User: The target is a muconolactone Delta-isomerase family protein from an unclassified Salinisphaera.

Target sequence: MDVFFRVQLTKPESMSLAEFFEVWISETEAVMGARDAGVIKWVYKVAGQYEVLGVIAVDSAEHLDELIHQLPVWRDSAGHTVVDMEWLPLTDYAAWSTQMKAHNAG

Starting nanobody, numbered sequentially: DVQLVESGGGLVHPGGSLRLSCAASGRTVSSYLLGWFRQAPGKDREFVAAIGARSDNTYYADSVQGRFTISRDNDKNSVYLQMNSLKPEDTAVYYCAAISVFTSSPTVESVDYWGRGTQVTVSS

Folding the sequences together gives this model.
């Protein structure tokens, strides 16, 4: 299943800017690896903001949870740099159209 | 809990060819890069080749680029390494590996699961 994600970041007062960027450089390298492997279908940083949007392909909600905890932000105890996140499970748009057509035919 | 079983190793003359196979199984196998590392006697284990989890992207060490080809059969959860133009320097134990997708380049530290290894010997 595909899952849309939106992650919003902030630099905590306890962290220097260099420390904050060091964690998020590691995160971007991991995310780009996952994109090149096809697990992340696309990913972008929102211009002018500490915010990341993308889509991840997983086999289940349990699999999603396992993968999230392998990312450097969570693995390296930098989760306090994340101030908000959304995870939206997605369905295929053509499948949605088919479901509606099937409903109206019956 | 990915399991990896290699086959296809053996003895071959220089310039010859071999095809290695790795059968992968497990709940999350489709979310790993699958690939190969090798270890020659007295040397550290080194990356050889890998293929994307859900993409056709391939990754090769410089020493094998153009001679080795990696492929993946997702229906069988298998990865294959076609080794052509083999040299004595390619002599090693070859390990199938399930490699974390959260890496910009595969290293030994990025491998989550290893196979048992298969011996490849290139000798006259």
């Amino acid at each position: 299943m595909d899952v849309f994600f939106r992650v919003q970041l902030t630099k905590p007062e306890s962290m220097s800017l260099a420390e904050f960027f060091e964690v998020w450089i590691s995160e971007t390298e991991a995310v780009m690896g996952a994109r090149d492997a096809g697990v992340i279908k696309w990913v972008y940083k929102v211009a002018g903001q500490y915010e990341v949007l993308g889509v991840i392909a997983v086999d289940s909600a349990e699999h999603l949870d396992e993968l999230i905890h392998q990312l450097p932000v969570w693995r390296d105890s930098a989760g306090h740099t994340v101030v908000d996140m959304e995870w939206l499970p997605l369905t295929d748009y053509a499948a949605w159209s088919t479901q509606m057509k099937a409903h109206n035919a019956g | 809990d990915v399991q990896l079983v290699e086959s296809g190793g053996g003895l071959v003359h220089p310039g010859g060819s071999l095809r290695l196979s790795c059968a992968a199984s497990g709940r999350t196998v489709s979310s790993y890069l699958l690939g190969w590392f090798r270890q020659a006697p007295g040397k550290d284990r080194e990356f050889v080749a890998a293929i994307g989890a859900r993409s056709d992207n391939t990754y090769y060490a410089d020493s094998v680029q153009g001679r080795f080809t990696i492929s993946r059969d997702n229906d069988k959860n298998s990865v294959y390494l076609q080794m052509n133009s083999l040299k004595p320097e390619d002599t090693a134990v070859y390990y199938c590996a399930a490699i974390s997708v959260f890496t910009s380049s595969p290293t030994v530290e990025s491998v989550d699961y290893w196979g048992r290894g298969t011996q490849v010997t290139v000798s006259s």

All structures and outcomes here are computed, not measured.

Rank the nanobody edit phenylalanine 102 to isoleucine against the starting design.

Model: The starting design is predicted to bind far more strongly. Its Phe102, in CDR3, rests against target Ala30, Ala34, Leu67, Gln70 and Leu71. The variant cannot be placed reliably; isoleucine is probably too small for this largely nonpolar pocket.

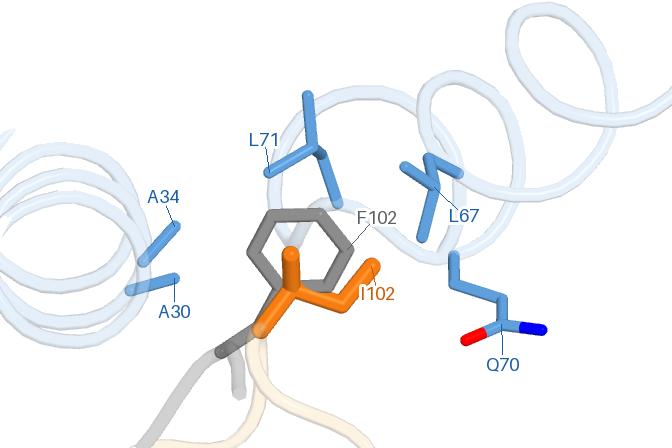
Phenylalanine 102 to isoleucine near Ala34 and Leu67, with the old side chain gray, the new orange and target residues blue. Each close-up shows one of several predicted models, with close polar atoms joined by dashes; the text counts only contacts that most of the models share.

User: How should arginine 54 to methionine with phenylalanine 102 to tyrosine rank?

Model: Below the current lead, still the starting design, in predicted binding. Arg54, in CDR2, lies along target Gly38, Val39 and Ala57 and forms a salt bridge with Asp59. Methionine lacks that charge, while tyrosine brings a hydroxyl to the nonpolar pocket. With the pose uncertain, either could be responsible.

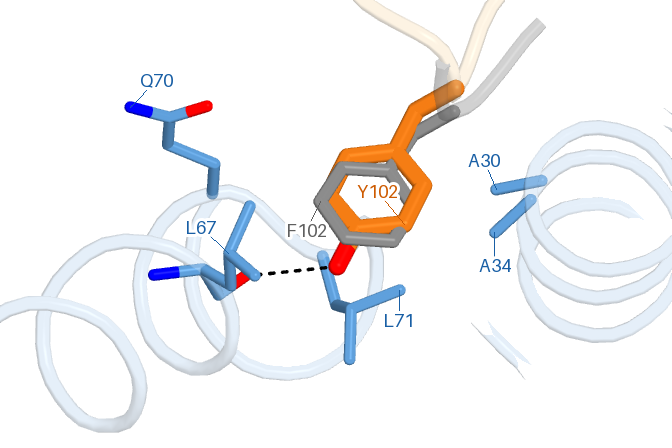
Phenylalanine 102 to tyrosine near target Ala30, Ala34 and Leu67.

User: Evaluate glycine 52 to alanine with arginine 54 to glycine.

Model: Predicted affinity decreases, and no dependable pose emerges. Gly52 only grazes target Ala37. Removing Arg54's side chain is a plausible cause, though the added methyl could also crowd CDR2.

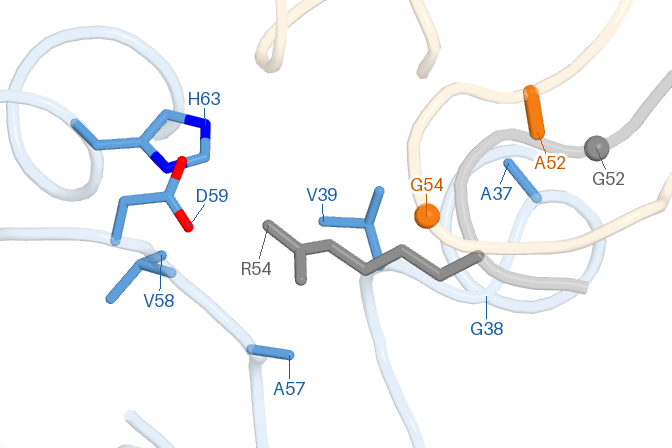
Arginine 54 to glycine and glycine 52 to alanine near target Ala37, Val39 and Asp59.

User: Which binds more strongly, leucine 33 to alanine or the current lead?

Model: The current lead, by a wide predicted margin. Leu33, in CDR1, touches only target Ala37, and the variant's placement is unclear. That contact hardly explains so large a loss; leucine may also support the binding loops.

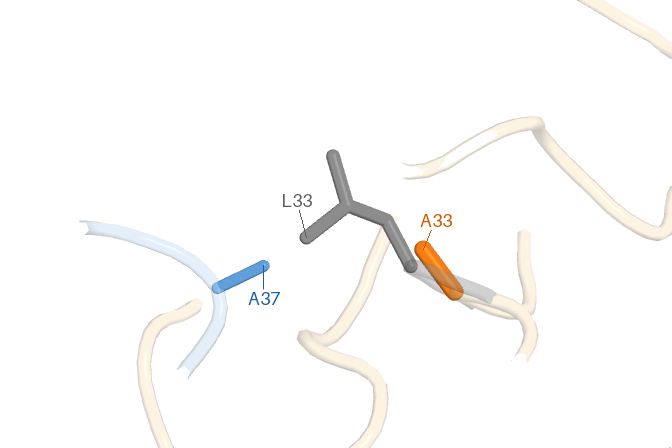
Leucine 33 to alanine beside target Ala37.

User: Where does alanine 53 to glycine with asparagine 57 to arginine rank?

Model: Below the current lead in the predictions, without a trustworthy pose. Nanobody Ala53 and Asn57 hydrogen-bond to the backbone of target Ala37 and Asp36, respectively. Glycine may loosen CDR2, or arginine may be too long for that bond.

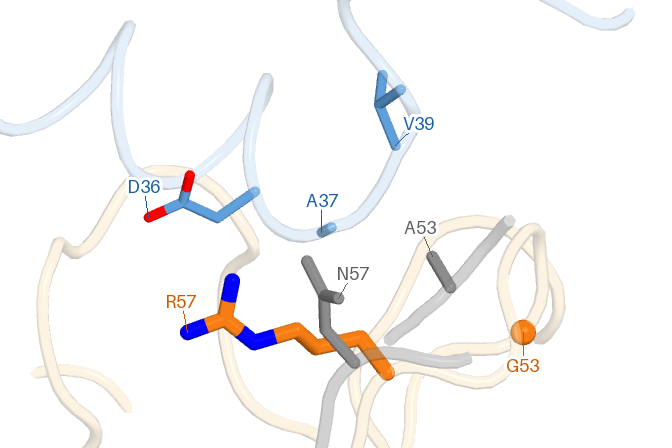
Asparagine 57 to arginine and alanine 53 to glycine near target Asp36 and Ala37.

User: What do arginine 54 to glutamate and asparagine 57 to glutamine do to affinity?

Model: Predicted affinity falls sharply. The geometry is unresolved, but glutamate could repel target Asp59, and the longer glutamine could misalign the bond to target Asp36.

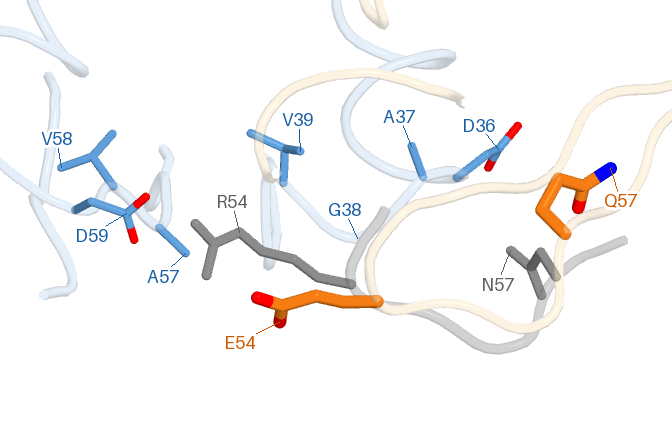
Arginine 54 to glutamate and asparagine 57 to glutamine near target Asp36 and Asp59.

User: Rank serine 55 to asparagine with phenylalanine 102 to tryptophan against the current lead.

Model: The variant appears stronger in the predictions and becomes the current lead. Trp102 keeps phenylalanine's contacts, reaches target Val31 and Ile40, and hydrogen-bonds to Leu67's backbone. Asn55 retains serine's bond to target Asp36 but trades bonds to Ala37 for packing against Ala37 and Gly38. Nanobody Tyr59 also gains a bond to target Asp36's backbone. A fuller pocket probably helps, though neither edit is isolated.

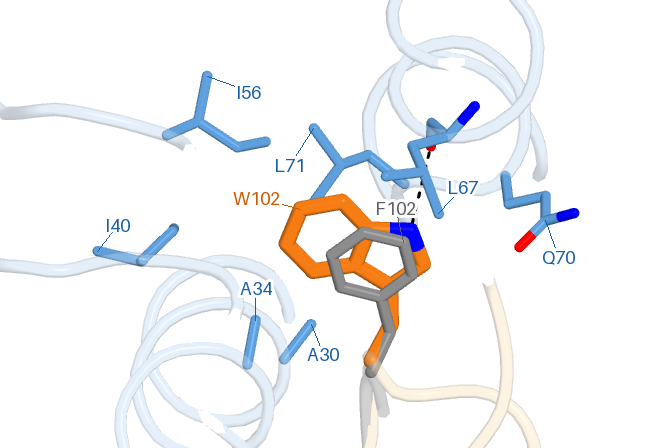
Phenylalanine 102 to tryptophan among target Ala34, Ile40 and Leu67.

User: How should serine 30 to tryptophan with asparagine 57 to aspartate rank?

Model: Far below the current lead in predicted binding, with no settled pose. Bulky tryptophan may disrupt Ser30's hydrogen bond to target Asp59, and aspartate cannot donate Asn57's bond to target Asp36's backbone.

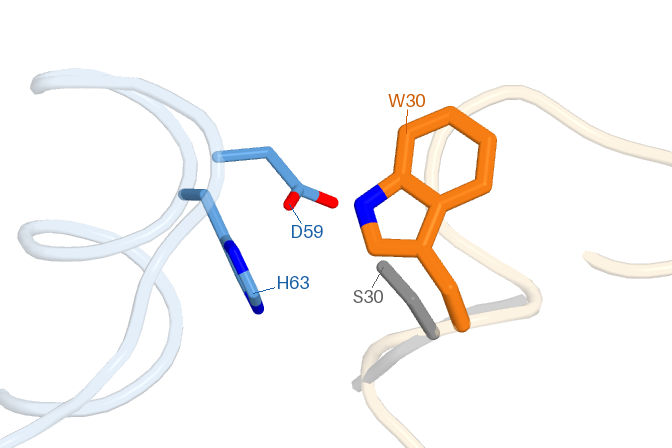
Serine 30 to tryptophan near target Asp59 and His63.

User: Evaluate serine 100 to asparagine.

Model: Predicted affinity increases, making this the current lead. Ser100, in CDR3, only brushes target Gln70, whereas asparagine's amide reaches far enough to hydrogen-bond with it. That apparently outweighs nanobody Val101 losing contact with target Ala37.

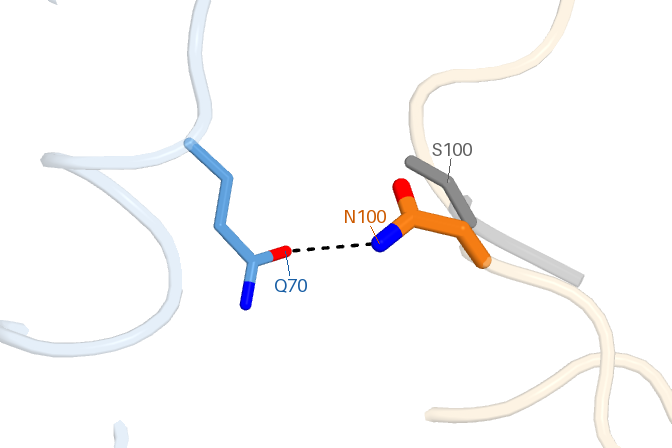
Serine 100 to asparagine beside target Gln70.

User: Which binds more strongly, asparagine 55 to lysine with asparagine 100 to phenylalanine, or the current lead?

Model: The current lead is predicted to be much stronger. The variant's contacts are uncertain, but phenylalanine cannot hydrogen-bond to target Gln70, and lysine may fit poorly against target Asp36 to Gly38.

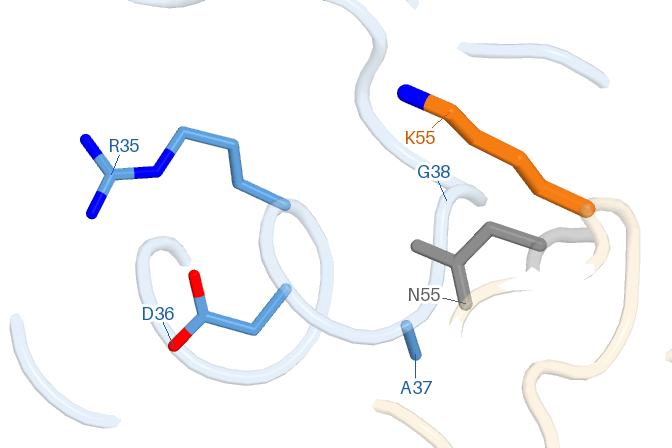
Asparagine 55 to lysine near target Asp36, Ala37 and Gly38.

User: Where does asparagine 55 to tryptophan with threonine 103 to serine rank?

Model: Far below the current lead, as modelled, and without a reliable pose. Thr103 scarcely meets target Gly33, so suspicion falls on tryptophan crowding Asn55's place by target Asp36, though this is unproven.

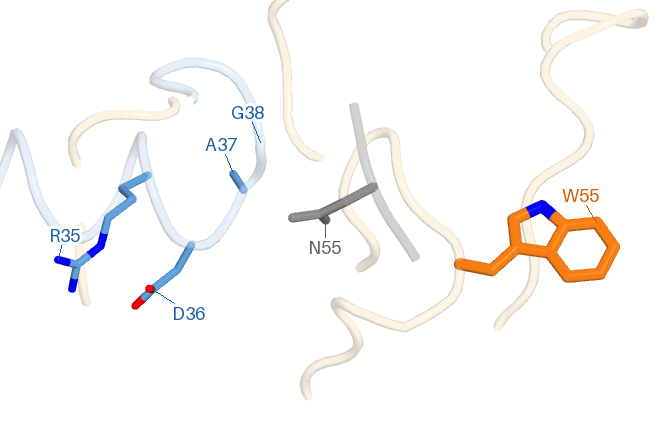
Asparagine 55 to tryptophan, overlaid on the earlier design's pose, near target Asp36 and Ala37.

User: Evaluate arginine 54 to glycine with asparagine 100 to serine.

Model: Predicted affinity drops steeply. Gly54 keeps the backbone bond to target Ala37 but loses arginine's packing and salt bridge. Ser100 gives up the bond to target Gln70, undoing the earlier gain. Both losses probably count.

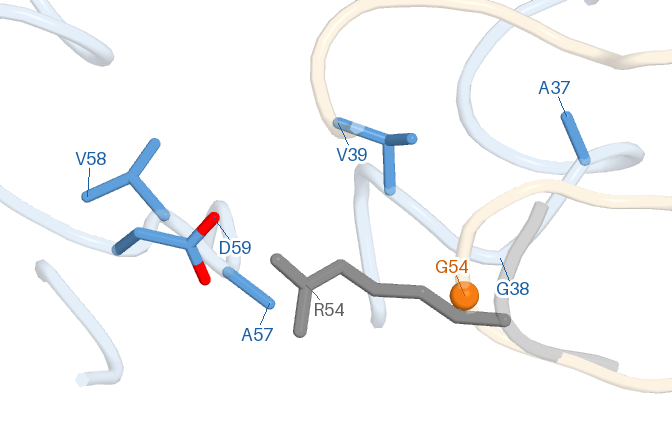
Arginine 54 to glycine near target Ala37, Val39 and Asp59.

User: Rank arginine 54 to histidine with asparagine 100 to glycine against the current lead.

Model: The current lead is expected to bind far more strongly, and the variant's position is doubtful. Histidine lacks arginine's reach along target Gly38, Val39 and Ala57, while glycine offers no side chain to target Gln70.

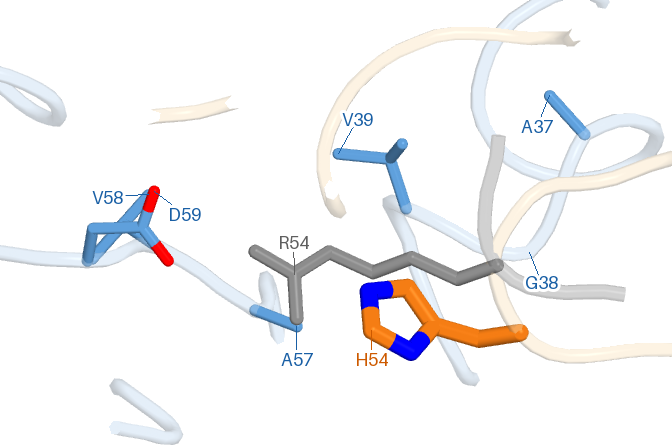
Arginine 54 to histidine near target Gly38, Val39 and Ala57.

User: How should alanine 53 to phenylalanine with asparagine 55 to leucine rank?

Model: Far below the current lead in predicted binding, with no clear pose. A ring may push CDR2 away from target Ala37's backbone, and leucine lacks an amide to bond with target Asp36.

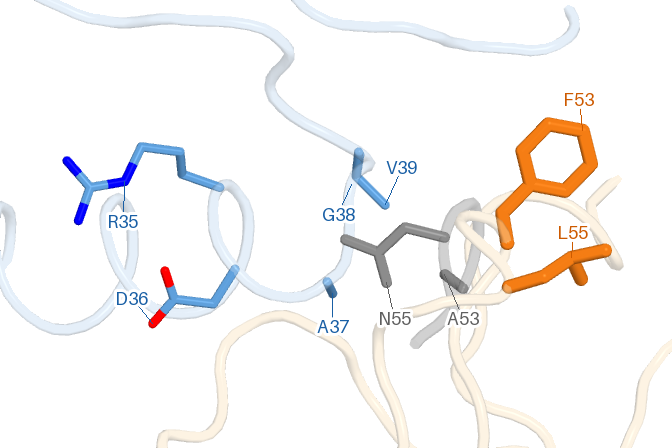
Asparagine 55 to leucine and alanine 53 to phenylalanine near target Asp36 and Ala37.

User: What do asparagine 55 to serine and asparagine 100 to glutamine do to affinity?

Model: Predicted affinity decreases greatly. Ser55 recovers its bonds to target Ala37 but loses asparagine's packing, and nanobody Val101 touches Ala37 again. Gln100 merely skims target Gln70 and Arg75, suggesting that an amide needs the right length to bond here. Either edit may contribute.

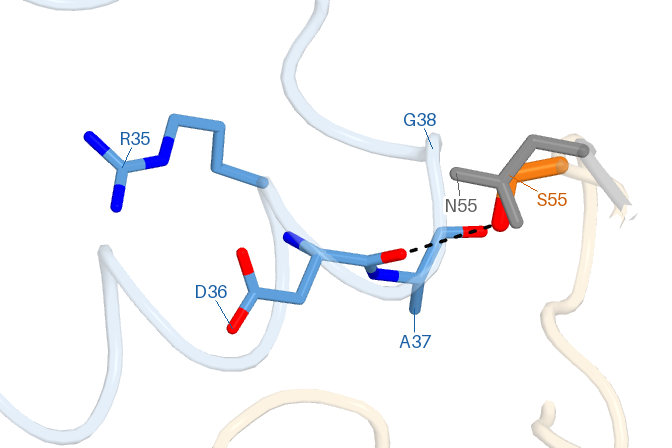
Asparagine 55 to serine near target Asp36, Ala37 and Gly38.

User: Which binds more strongly, arginine 27 to serine with leucine 33 to glutamine, or the current lead?

Model: The current lead, according to the predictions. Ser27, in CDR1, loses arginine's salt bridge with target Glu66 and only grazes Asp59. Gln33 still contacts target Ala37, so the missing charge may matter, although glutamine's polarity could too.

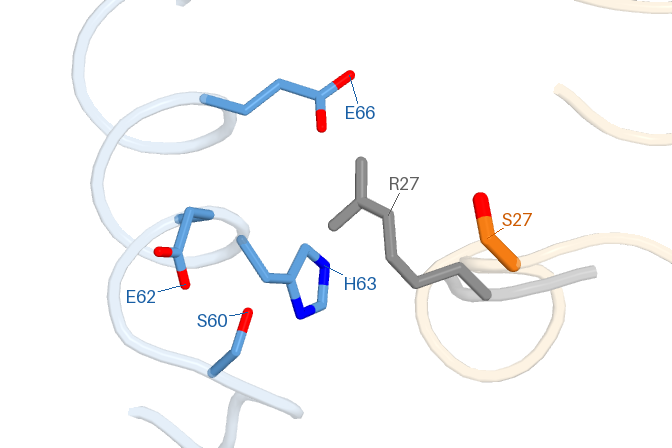
Arginine 27 to serine near target His63 and Glu66.

User: Where does arginine 27 to tyrosine with tryptophan 102 to threonine rank?

Model: Far below the current lead in modelled binding, with its placement unresolved. Tyrosine cannot form the salt bridge to target Glu66, and threonine would probably leave much of the pocket by target Ile40, Ile56 and Leu67 empty.

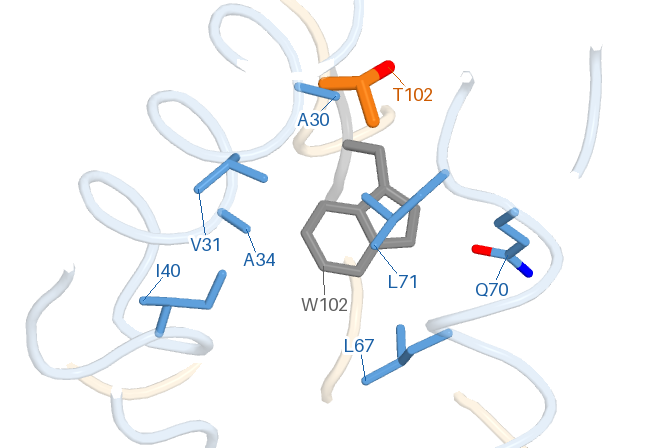
Tryptophan 102 to threonine among target Ala34, Ile40 and Leu67.

User: Evaluate threonine 28 to glutamine with serine 31 to phenylalanine.

Model: Predicted affinity increases, and this becomes the current lead. In CDR1, Phe31 gives up serine's hydrogen bond to target His63 but spreads over Val39, Ala57, Val58, Asp59 and His63. Gln28 keeps threonine's contact with target His63 and adds packing and a hydrogen bond to Asp59. Nanobody Ser30 and Arg54 lose their links to Asp59, so those seem dispensable here.

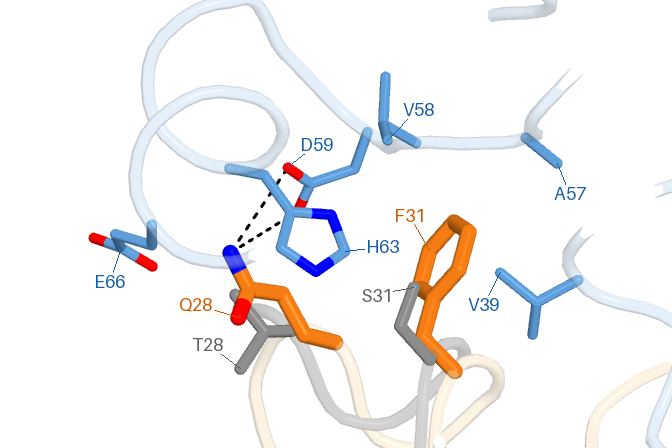
Serine 31 to phenylalanine and threonine 28 to glutamine near target Val39, Asp59 and His63.

User: Rank phenylalanine 31 to serine against the current lead.

Model: The current lead is predicted to bind more strongly. Ser31 regains its bond to target His63, Arg54's salt bridge returns, and nanobody Ser104 meets target Glu29. However, the ring's broad packing disappears, as does Gln28's hold on target Asp59. Phe31 therefore contributes, perhaps partly by positioning Gln28.

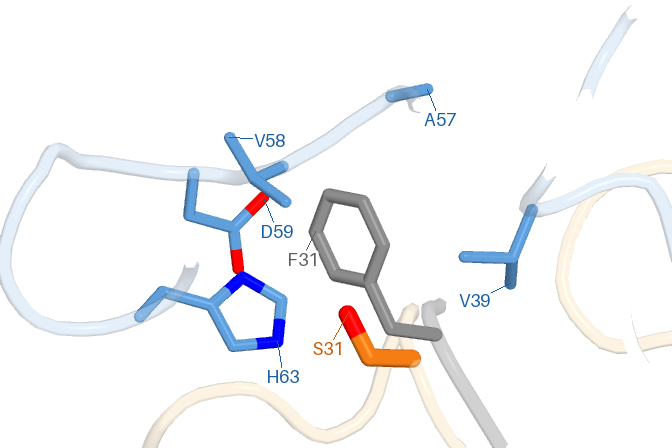
Phenylalanine 31 to serine near target Val39, Ala57 and His63.

User: Which design is best overall, and what does this target want?

Model: The best carries Gln28, Phe31, Asn55, Asn100 and Trp102, and is predicted to bind far more strongly than the starting design, in a well-defined pose.

Final sequence: DVQLVESGGGLVHPGGSLRLSCAASGRQVSFYLLGWFRQAPGKDREFVAAIGARNDNTYYADSVQGRFTISRDNDKNSVYLQMNSLKPEDTAVYYCAAINVWTSSPTVESVDYWGRGTQVTVSS

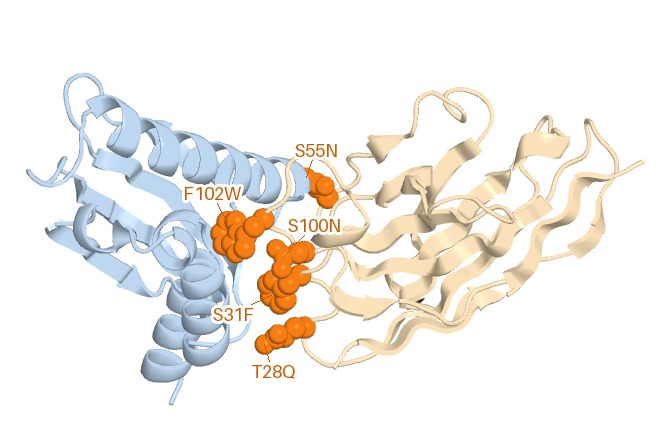
The final complex, with the target pale blue, the nanobody pale orange and changed side chains as orange spheres.

The predictions favor aromatic rings at two nanobody positions: tryptophan at 102, filling the pocket around target Ala34, Ile40 and Leu67, and phenylalanine at 31, covering target Val39, Ala57 and His63. Asparagine suits 100, where it bonds to target Gln70, and neighboring Val101 bonds to target Ala34's backbone.

In CDR2, they favor Ala53, Arg54, Asn55, Asn57 and Tyr59, which hydrogen-bond to the backbone of target Asp36 and Ala37. Arg54 also supplies packing, even without its salt bridge. In CDR1, Leu33 is worth keeping, along with Gln28 and Arg27, whose salt bridge ends up with target Asp59.

The predictions discourage shrinking positions 31, 33 or 102. Variants replacing Arg54, putting bulky groups at 30, 53 or 55, or introducing acidic residues into CDR2 also fare worse, though those edits come in pairs, leaving their individual effects uncertain.